Researcher: The target is a bacterial transcriptional regulator of the ArsR family, with this sequence: MEHKNATHALAALGHATRLSIFRLLVQAGSGGKLAGDIAQSLSLPGATLSFHLKELLAAGLITAEQRGRTICYRAEFEAMSSLVAYLTENCCADEQACERPAGC

The binder is a nanobody, starting from this sequence: EVQLLESGGGLVQPGGSLRLSCAASGFDIDHYAMSWVRQAPGKGPEWVSGINSVIDKTYYARSVKGRFTISRDNSKNTLYLQMNSLRAEDTAVYYCARGAFIRGYYDDDEDFDYRGQGTLVTVSS

Predicted complex (target, then binder):
Amino acid sequence: MEHKNATHALAALGHATRLSIFRLLVQAGSGGKLAGDIAQSLSLPGATLSFHLKELLAAGLITAEQRGRTICYRAEFEAMSSLVAYLTENCCADEQACERPAGC
Amino acid sequence: EVQLLESGGGLVQPGGSLRLSCAASGFDIDHYAMSWVRQAPGKGPEWVSGINSVIDKTYYARSVKGRFTISRDNSKNTLYLQMNSLRAEDTAVYYCARGAFIRGYYDDDEDFDYRGQGTLVTVSS
């Protein structure tokens, strides 16, 4: 994952509504949720929900599958795991193990 | 301004191959999920393939899996669709699209963030 891709994903999640949508889909797991169920759970107008779902789709954080007249949305777990891994990679790299400062 | 310009369409015989290109401007192609969508005459748009912006993952409609390969070249800001083993039913106008990552068939085209003008692929039988 590149810094700019992580920035875009974080910007997509950096909205109260989109974060709530994403957390609902994470909790739903592999079964996902229908657009109508998401709208009902969050008390959102359909047009507002559609706009936010489009932003999450563009960022690669969720996927959608059309089944007849309904659309099922799911969190893309691999994208989420990659983002978390990027944020925590090289943890403590400038820290020296339990010893003294490097002699500044 | 965001622009997408598809090219590489044409007439090809069944079993043949074709490579579509989509030159993007106004944004970085690796920053967004990107898709290929096709529309056959008298039918609604059908999602064909997609590529994720965050992870190195590609997705394919069941009808094209194993025959088509999506890729991108970030240095050229260009999306590709390599189409092998073409069939008559692959005849359609092919669009590249930003953010159109809904597997299956679309109703009317409000599901697209941005798309180009399309490139025609005709597989004659």

Where does it sit on the target?

Modeller: It spans helical patches around target K4 to H8, L57 to A59 and E78 to A79, the loop residue E76, and strands carrying T63 to Q66 and I71. Numbering runs sequentially along each chain, not by an antibody scheme. Every structure and outcome here is computed, and none is measured in an assay.

Researcher: With the starting nanobody as the working design, what does I55N+I102E do?

Modeller: Predicted binding is reduced. Binder I55 in CDR2 rests against target E76, E78 and A79, and binder I102 in CDR3 against target A64 and I71. The variant has no reliable pose. Making two hydrophobic contact residues polar plausibly costs packing, but neither edit can be blamed separately.

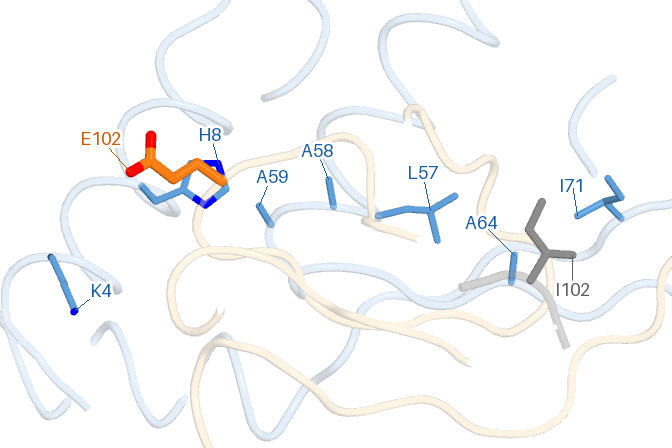
I102E is overlaid on the earlier pose, with the old side chain gray, the new one orange and target residues, including A64 and I71, blue. These views use one predicted model apiece and draw its polar contacts as dashes; some don't hold up in repeat predictions, and the text doesn't count them.

Researcher: What about K57D in CDR2?

Modeller: That is expected to hurt. Binder K57 forms salt bridges with target E76 and E78. The variant cannot be placed with confidence, but aspartate would bring a negative charge to an acidic patch, probably turning attraction into repulsion.

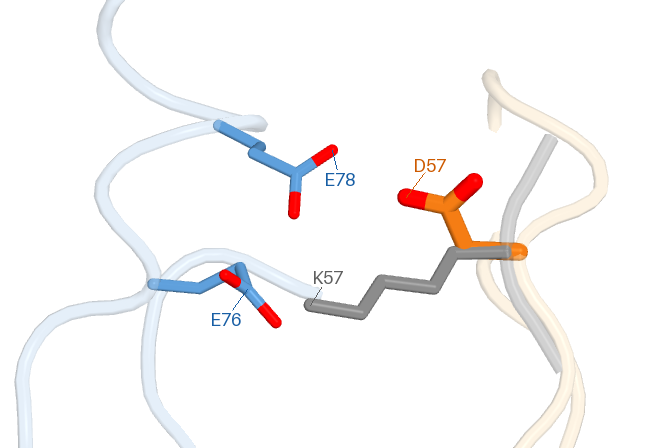
K57D is laid onto the earlier pose beside target E76 and E78.

Researcher: And R103K in CDR3?

Modeller: The modelled interaction gets weaker. Binder R103 makes backbone-to-backbone hydrogen bonds with target A64 and Q66, and with lysine the pose becomes uncertain. Lysine retains both the charge and the backbone groups, so these contacts do not explain the loss.

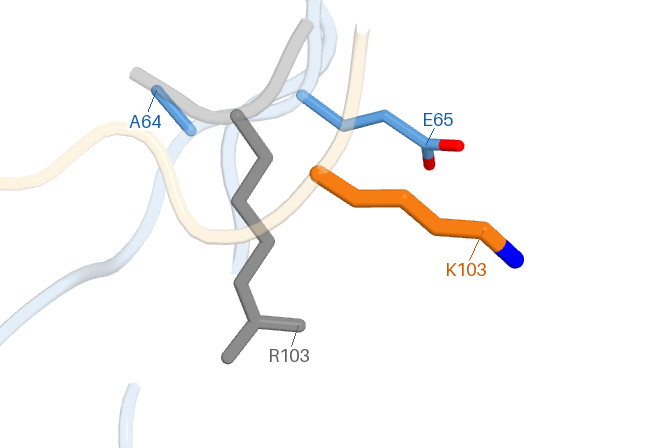
R103K is shown with target A64 and E65.

Researcher: How does F101W fare in the same loop?

Modeller: It reduces predicted binding. Binder F101 lies against target T63, while no dependable placement emerges for tryptophan. Both are aromatic, but the larger double ring may not fit the space beside the strand.

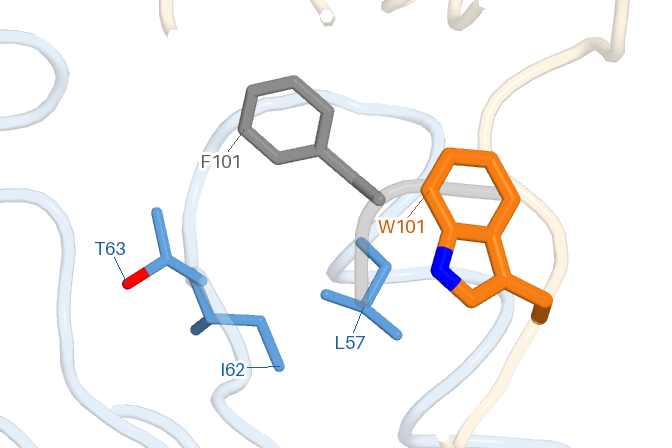
F101W is superimposed on the earlier pose with target L57, I62 and T63.

Researcher: What happens with I102P?

Modeller: This edit is expected to hurt. It removes the isoleucine touching target A64 and I71, and the new contacts cannot be trusted. Proline restricts backbone angles, so it may bend CDR3 away from a shape that suits the target strands.

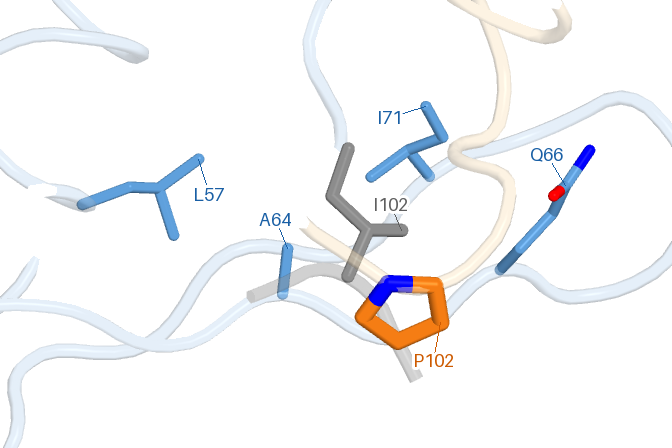
I102P is overlaid on the earlier pose near target L57, A64, Q66 and I71.

Researcher: And the pair N52L+G99F?

Modeller: Together they weaken the modelled interaction, leaving no convincing pose. Binder N52 in CDR2 hydrogen-bonds to the backbone of target G60, which a leucine side chain cannot do. Binder G99 in CDR3 only grazes target L57 and A58, and a ring might crowd that spot. Either edit could be responsible. The starting sequence remains the working design.

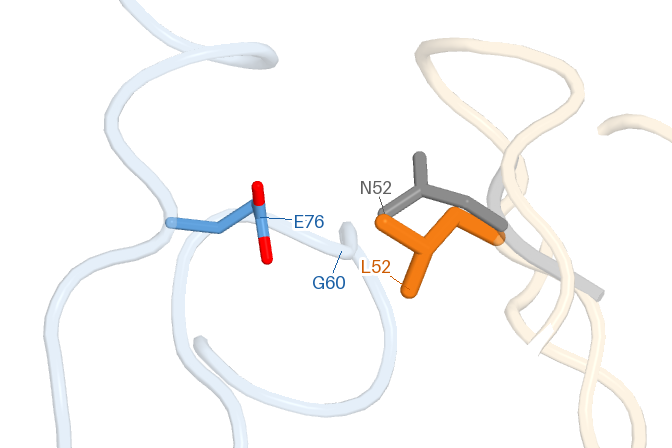
N52L is shown with target G60 and E76.

Researcher: What does H31T do in CDR1?

Modeller: Predicted binding is greatly improved, and this variant becomes the working design. Binder H31 hydrogen-bonds to the backbone of target K4 and leans on target H8. Threonine instead nestles against K4, keeping the bond from its own backbone to H8. It may sit more comfortably against this helix, though so modest a change in contacts does not account for the size of the gain.

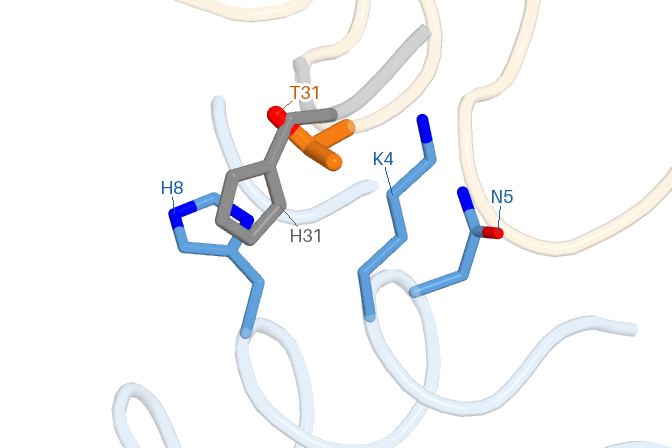
H31T appears alongside target K4, N5 and H8.

Researcher: On that background, what about V54L+R103Y?

Modeller: Predicted binding is essentially unchanged, so neither edit is kept. Binder V54 in CDR2 touches target M1 and A79, and leucine also reaches N5, A9, G60 and L61. At binder position 103, tyrosine retains the contact with target E65 and the backbone bond to Q66, but loses the one to A64. Binder A33, N52 and I102 also lose some packing. Gains and losses may cancel.

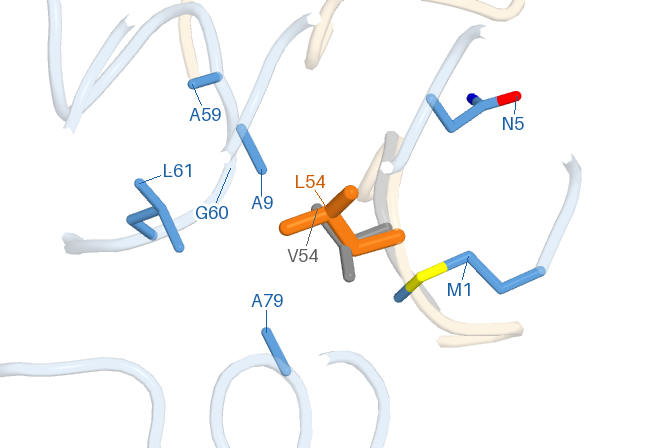
V54L is shown among target M1, N5, A9, G60, L61 and A79.

Researcher: How does I102P behave with T31 in place?

Modeller: The modelled interaction gets much weaker. Here binder I102 contacts target L57, A64 and I71, and the proline variant again lacks a credible pose. The same direction on both backgrounds suggests a problem within CDR3 that the CDR1 edit cannot offset.

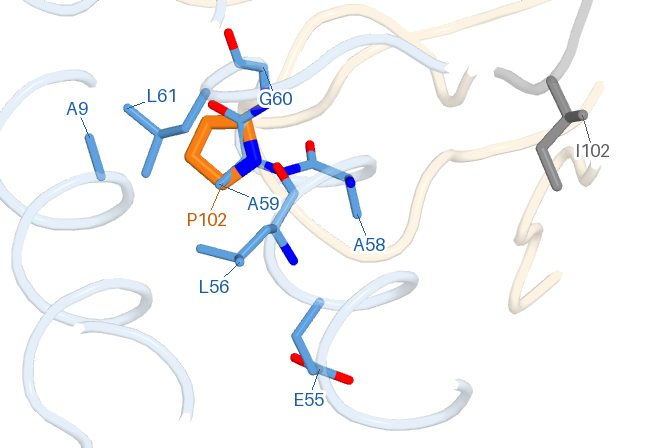
I102P is laid onto the earlier pose, with target E55, A58, A59 and G60 among the residues drawn.

Researcher: What about Y59R in CDR2?

Modeller: It is expected to hurt. Binder Y59 touches target T63 and hydrogen-bonds to E76; arginine keeps the first contact and makes the second a salt bridge. However, binder R103 loses its backbone bonds to target A64 and Q66 and its packing against E65. The new charge pair seems to come at the expense of CDR3's pairing with the strand.

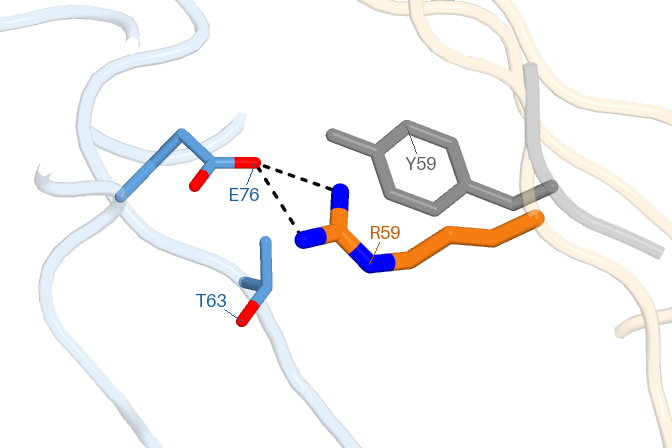
Y59R is shown beside target T63 and E76.

Researcher: And D30N in CDR1?

Modeller: The modelled interaction stays about the same, and D30 is retained. Asparagine gives up the salt bridge to target K4, keeps the backbone bond to target N5 and adds a side-chain hydrogen bond there. Binder I102 also loses contact with target L57. One polar contact apparently substitutes for another.

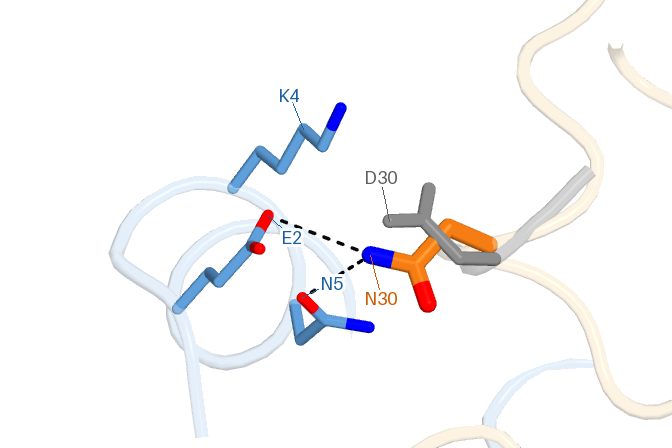
D30N appears with target E2, K4 and N5.

Researcher: What does D111V do, further along CDR3?

Modeller: The modelled interaction gets stronger, so D111V joins H31T in the working design. Binder D111 forms a salt bridge with target K54, whereas valine settles against target L57 and I71, a hydrophobic surface that probably suits it better. Elsewhere, binder Y32 gains a hydrogen bond to target H8, binder R103 a salt bridge to target E65, and binder D109 a backbone bond to target K54. Binder A33, N52 and Y59 lose some packing, so the gain may reflect a wider rearrangement.

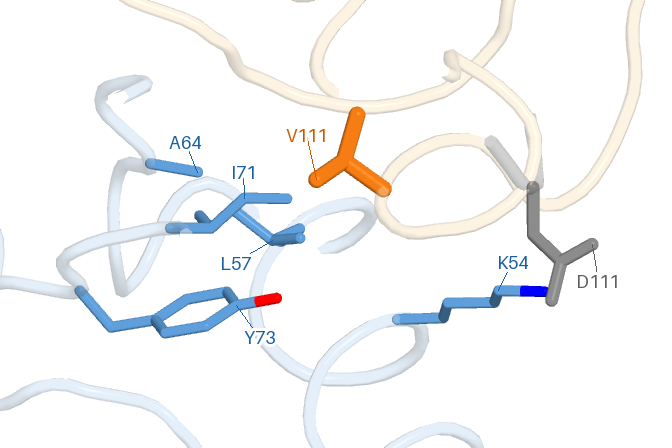
D111V is shown near target K54, L57 and I71, with the old binder overlaid on the new pose.

Researcher: Returning to CDR1, how does T31Y compare?

Modeller: It leaves predicted binding roughly unchanged, and T31 stays. Both residues lie against target K4 and H8, although tyrosine loses the backbone bond to H8, and binder V54 parts from target M1. Since a large ring is tolerated, small size alone cannot explain threonine's advantage over histidine.

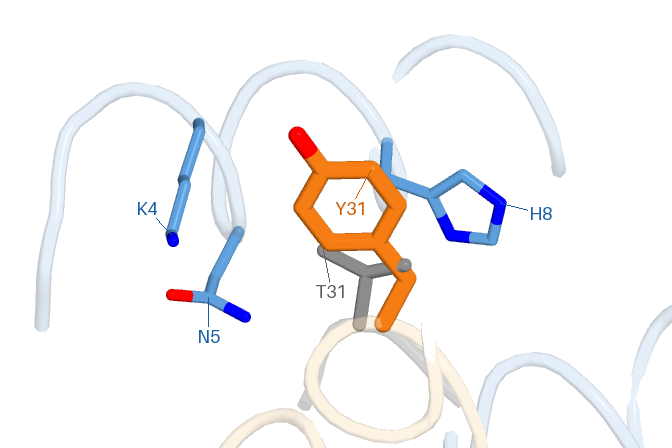
T31Y is shown with target K4, N5 and H8.

Researcher: And V54Q?

Modeller: Predicted binding is reduced. Glutamine keeps valine's contacts with target M1 and A79, adds N5 and G60, and hydrogen-bonds to the backbones of N5 and A59. Binder E110 also gains a backbone bond to target K54. But binder T31 loses its packing and Y32 its hydrogen bond with target H8, and binder R103 loses its salt bridge. Accommodating a polar group here may cost more than its bonds return.

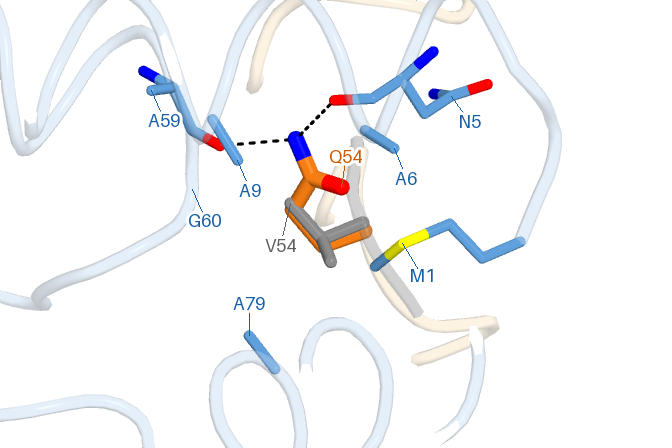
V54Q appears among target M1, N5, A59, G60 and A79.

Researcher: What happens with I102R?

Modeller: That is expected to help, and it is carried forward. In the working design, binder I102 now touches target T63 and pairs its backbone with A64. Arginine keeps both and adds a salt bridge to target E76, the likely source of the gain. Binder Y59 gives up its own bond to E76. Binder F101 replaces V111 against target L57, binder E110 replaces D109 in bonding to target K54, and binder Y106 gains a hydrogen bond to the backbone of target A64.

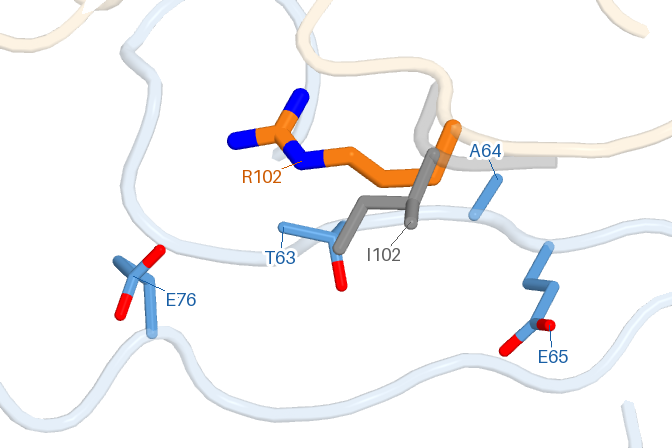
I102R is shown with target T63, A64, E65 and E76.

Researcher: What about Y32G+E110A, in CDR1 and CDR3?

Modeller: The pair improves predicted binding, and both edits enter the working design. Binder Y32 hydrogen-bonds to target H8 and lies against H8 and A58, while glycine merely brushes A58, A59 and G60. Binder position 110 keeps its backbone bond to target K54, which needs no glutamate. Binder R98 now meets target A58 and binder D107 hydrogen-bonds to target Q66, although binder S53 and R103 lose backbone bonds and V54 some packing. Trimming side chains may let the loops settle differently, but neither edit can be credited alone.

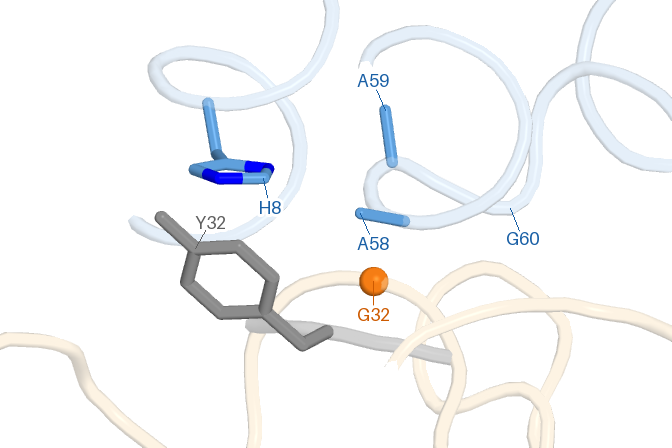
Y32G is shown near target H8, A58, A59 and G60.

Researcher: How does G99V fare?

Modeller: It is expected to hurt badly. Binder G99 makes only glancing contact with target L57 and A58, yet with valine the complex has no reliable arrangement. Glycine may provide clearance or a backbone turn that larger residues cannot, which would also fit the loss with N52L+G99F.

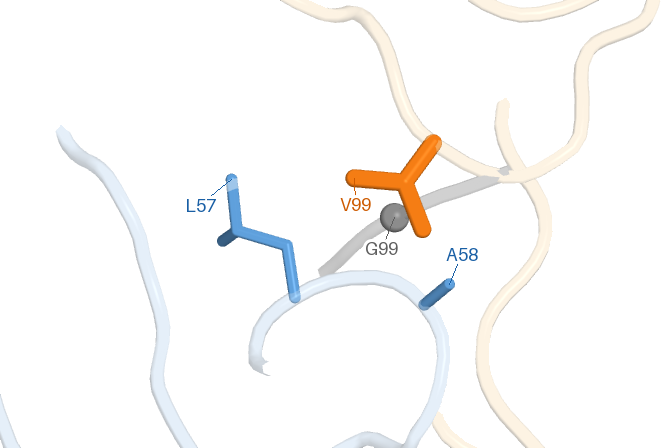
G99V appears beside target L57 and A58.

Researcher: And R102P?

Modeller: Predicted binding is sharply reduced. Binder R102 touches target T63 and E65, pairs its backbone with A64 and forms a salt bridge with E76. Proline, with neither a charge nor a backbone NH to donate, only rests against A64. Binder A100 also loses its backbone bond to target L57 and its contact with T63, and binder Y106 leaves target E65. As with the earlier prolines, distortion of the loop is a likely contributor.

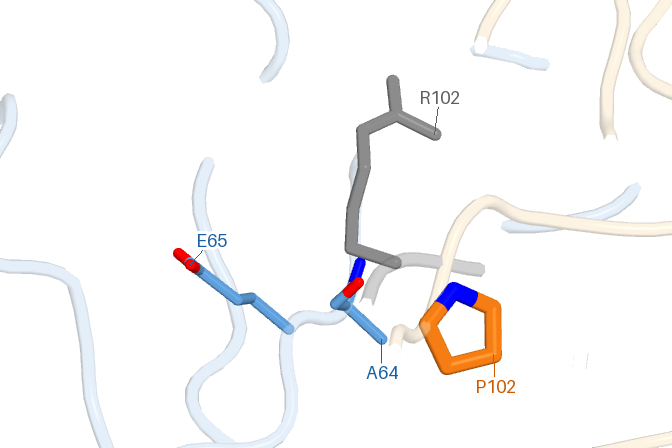
R102P is shown with target A64 and E65, with the old binder laid onto the new pose.

Researcher: Which design comes out best overall?

Modeller: The one carrying H31T+Y32G+I102R+E110A+D111V, which has a confidently modelled interface and greatly improved predicted binding over the start. Its sequence is: EVQLLESGGGLVQPGGSLRLSCAASGFDIDTGAMSWVRQAPGKGPEWVSGINSVIDKTYYARSVKGRFTISRDNSKNTLYLQMNSLRAEDTAVYYCARGAFRRGYYDDDAVFDYRGQGTLVTVSS

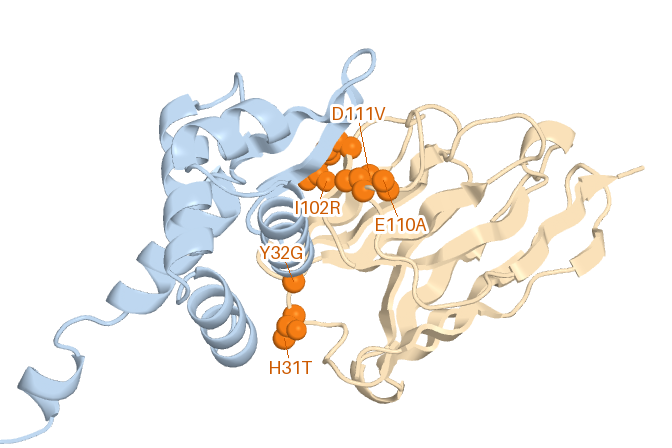
The whole final complex shows the target in pale blue and the binder in pale orange, with side chains that differ from the start as orange spheres.

Researcher: So what does this target want from a binder?

Modeller: The predictions favor a CDR3 that lies along the target strand, with binder A100 and R102 bonding through their backbones to target A64, and binder Y106 and D107 engaging target Q66. They favor positive side chains at binder 57 and 102, facing target E78 and E76, and hydrophobic ones such as binder F101 and V111 over target L57, A64 and I71. Near target A79, they lean toward nonpolar residues at binder 54 and 55. Against target K4 and H8, threonine or tyrosine suits binder 31, and small residues at binder 32 and 110 are favored as a pair.

On the binder, they argue against proline at 102, bulk at 99, tryptophan at 101, aspartate at 57, glutamine at 54 and lysine at 103. Arginine at 59 is also disfavored despite its salt bridge, so a new contact needs weighing against what the rest of the interface loses.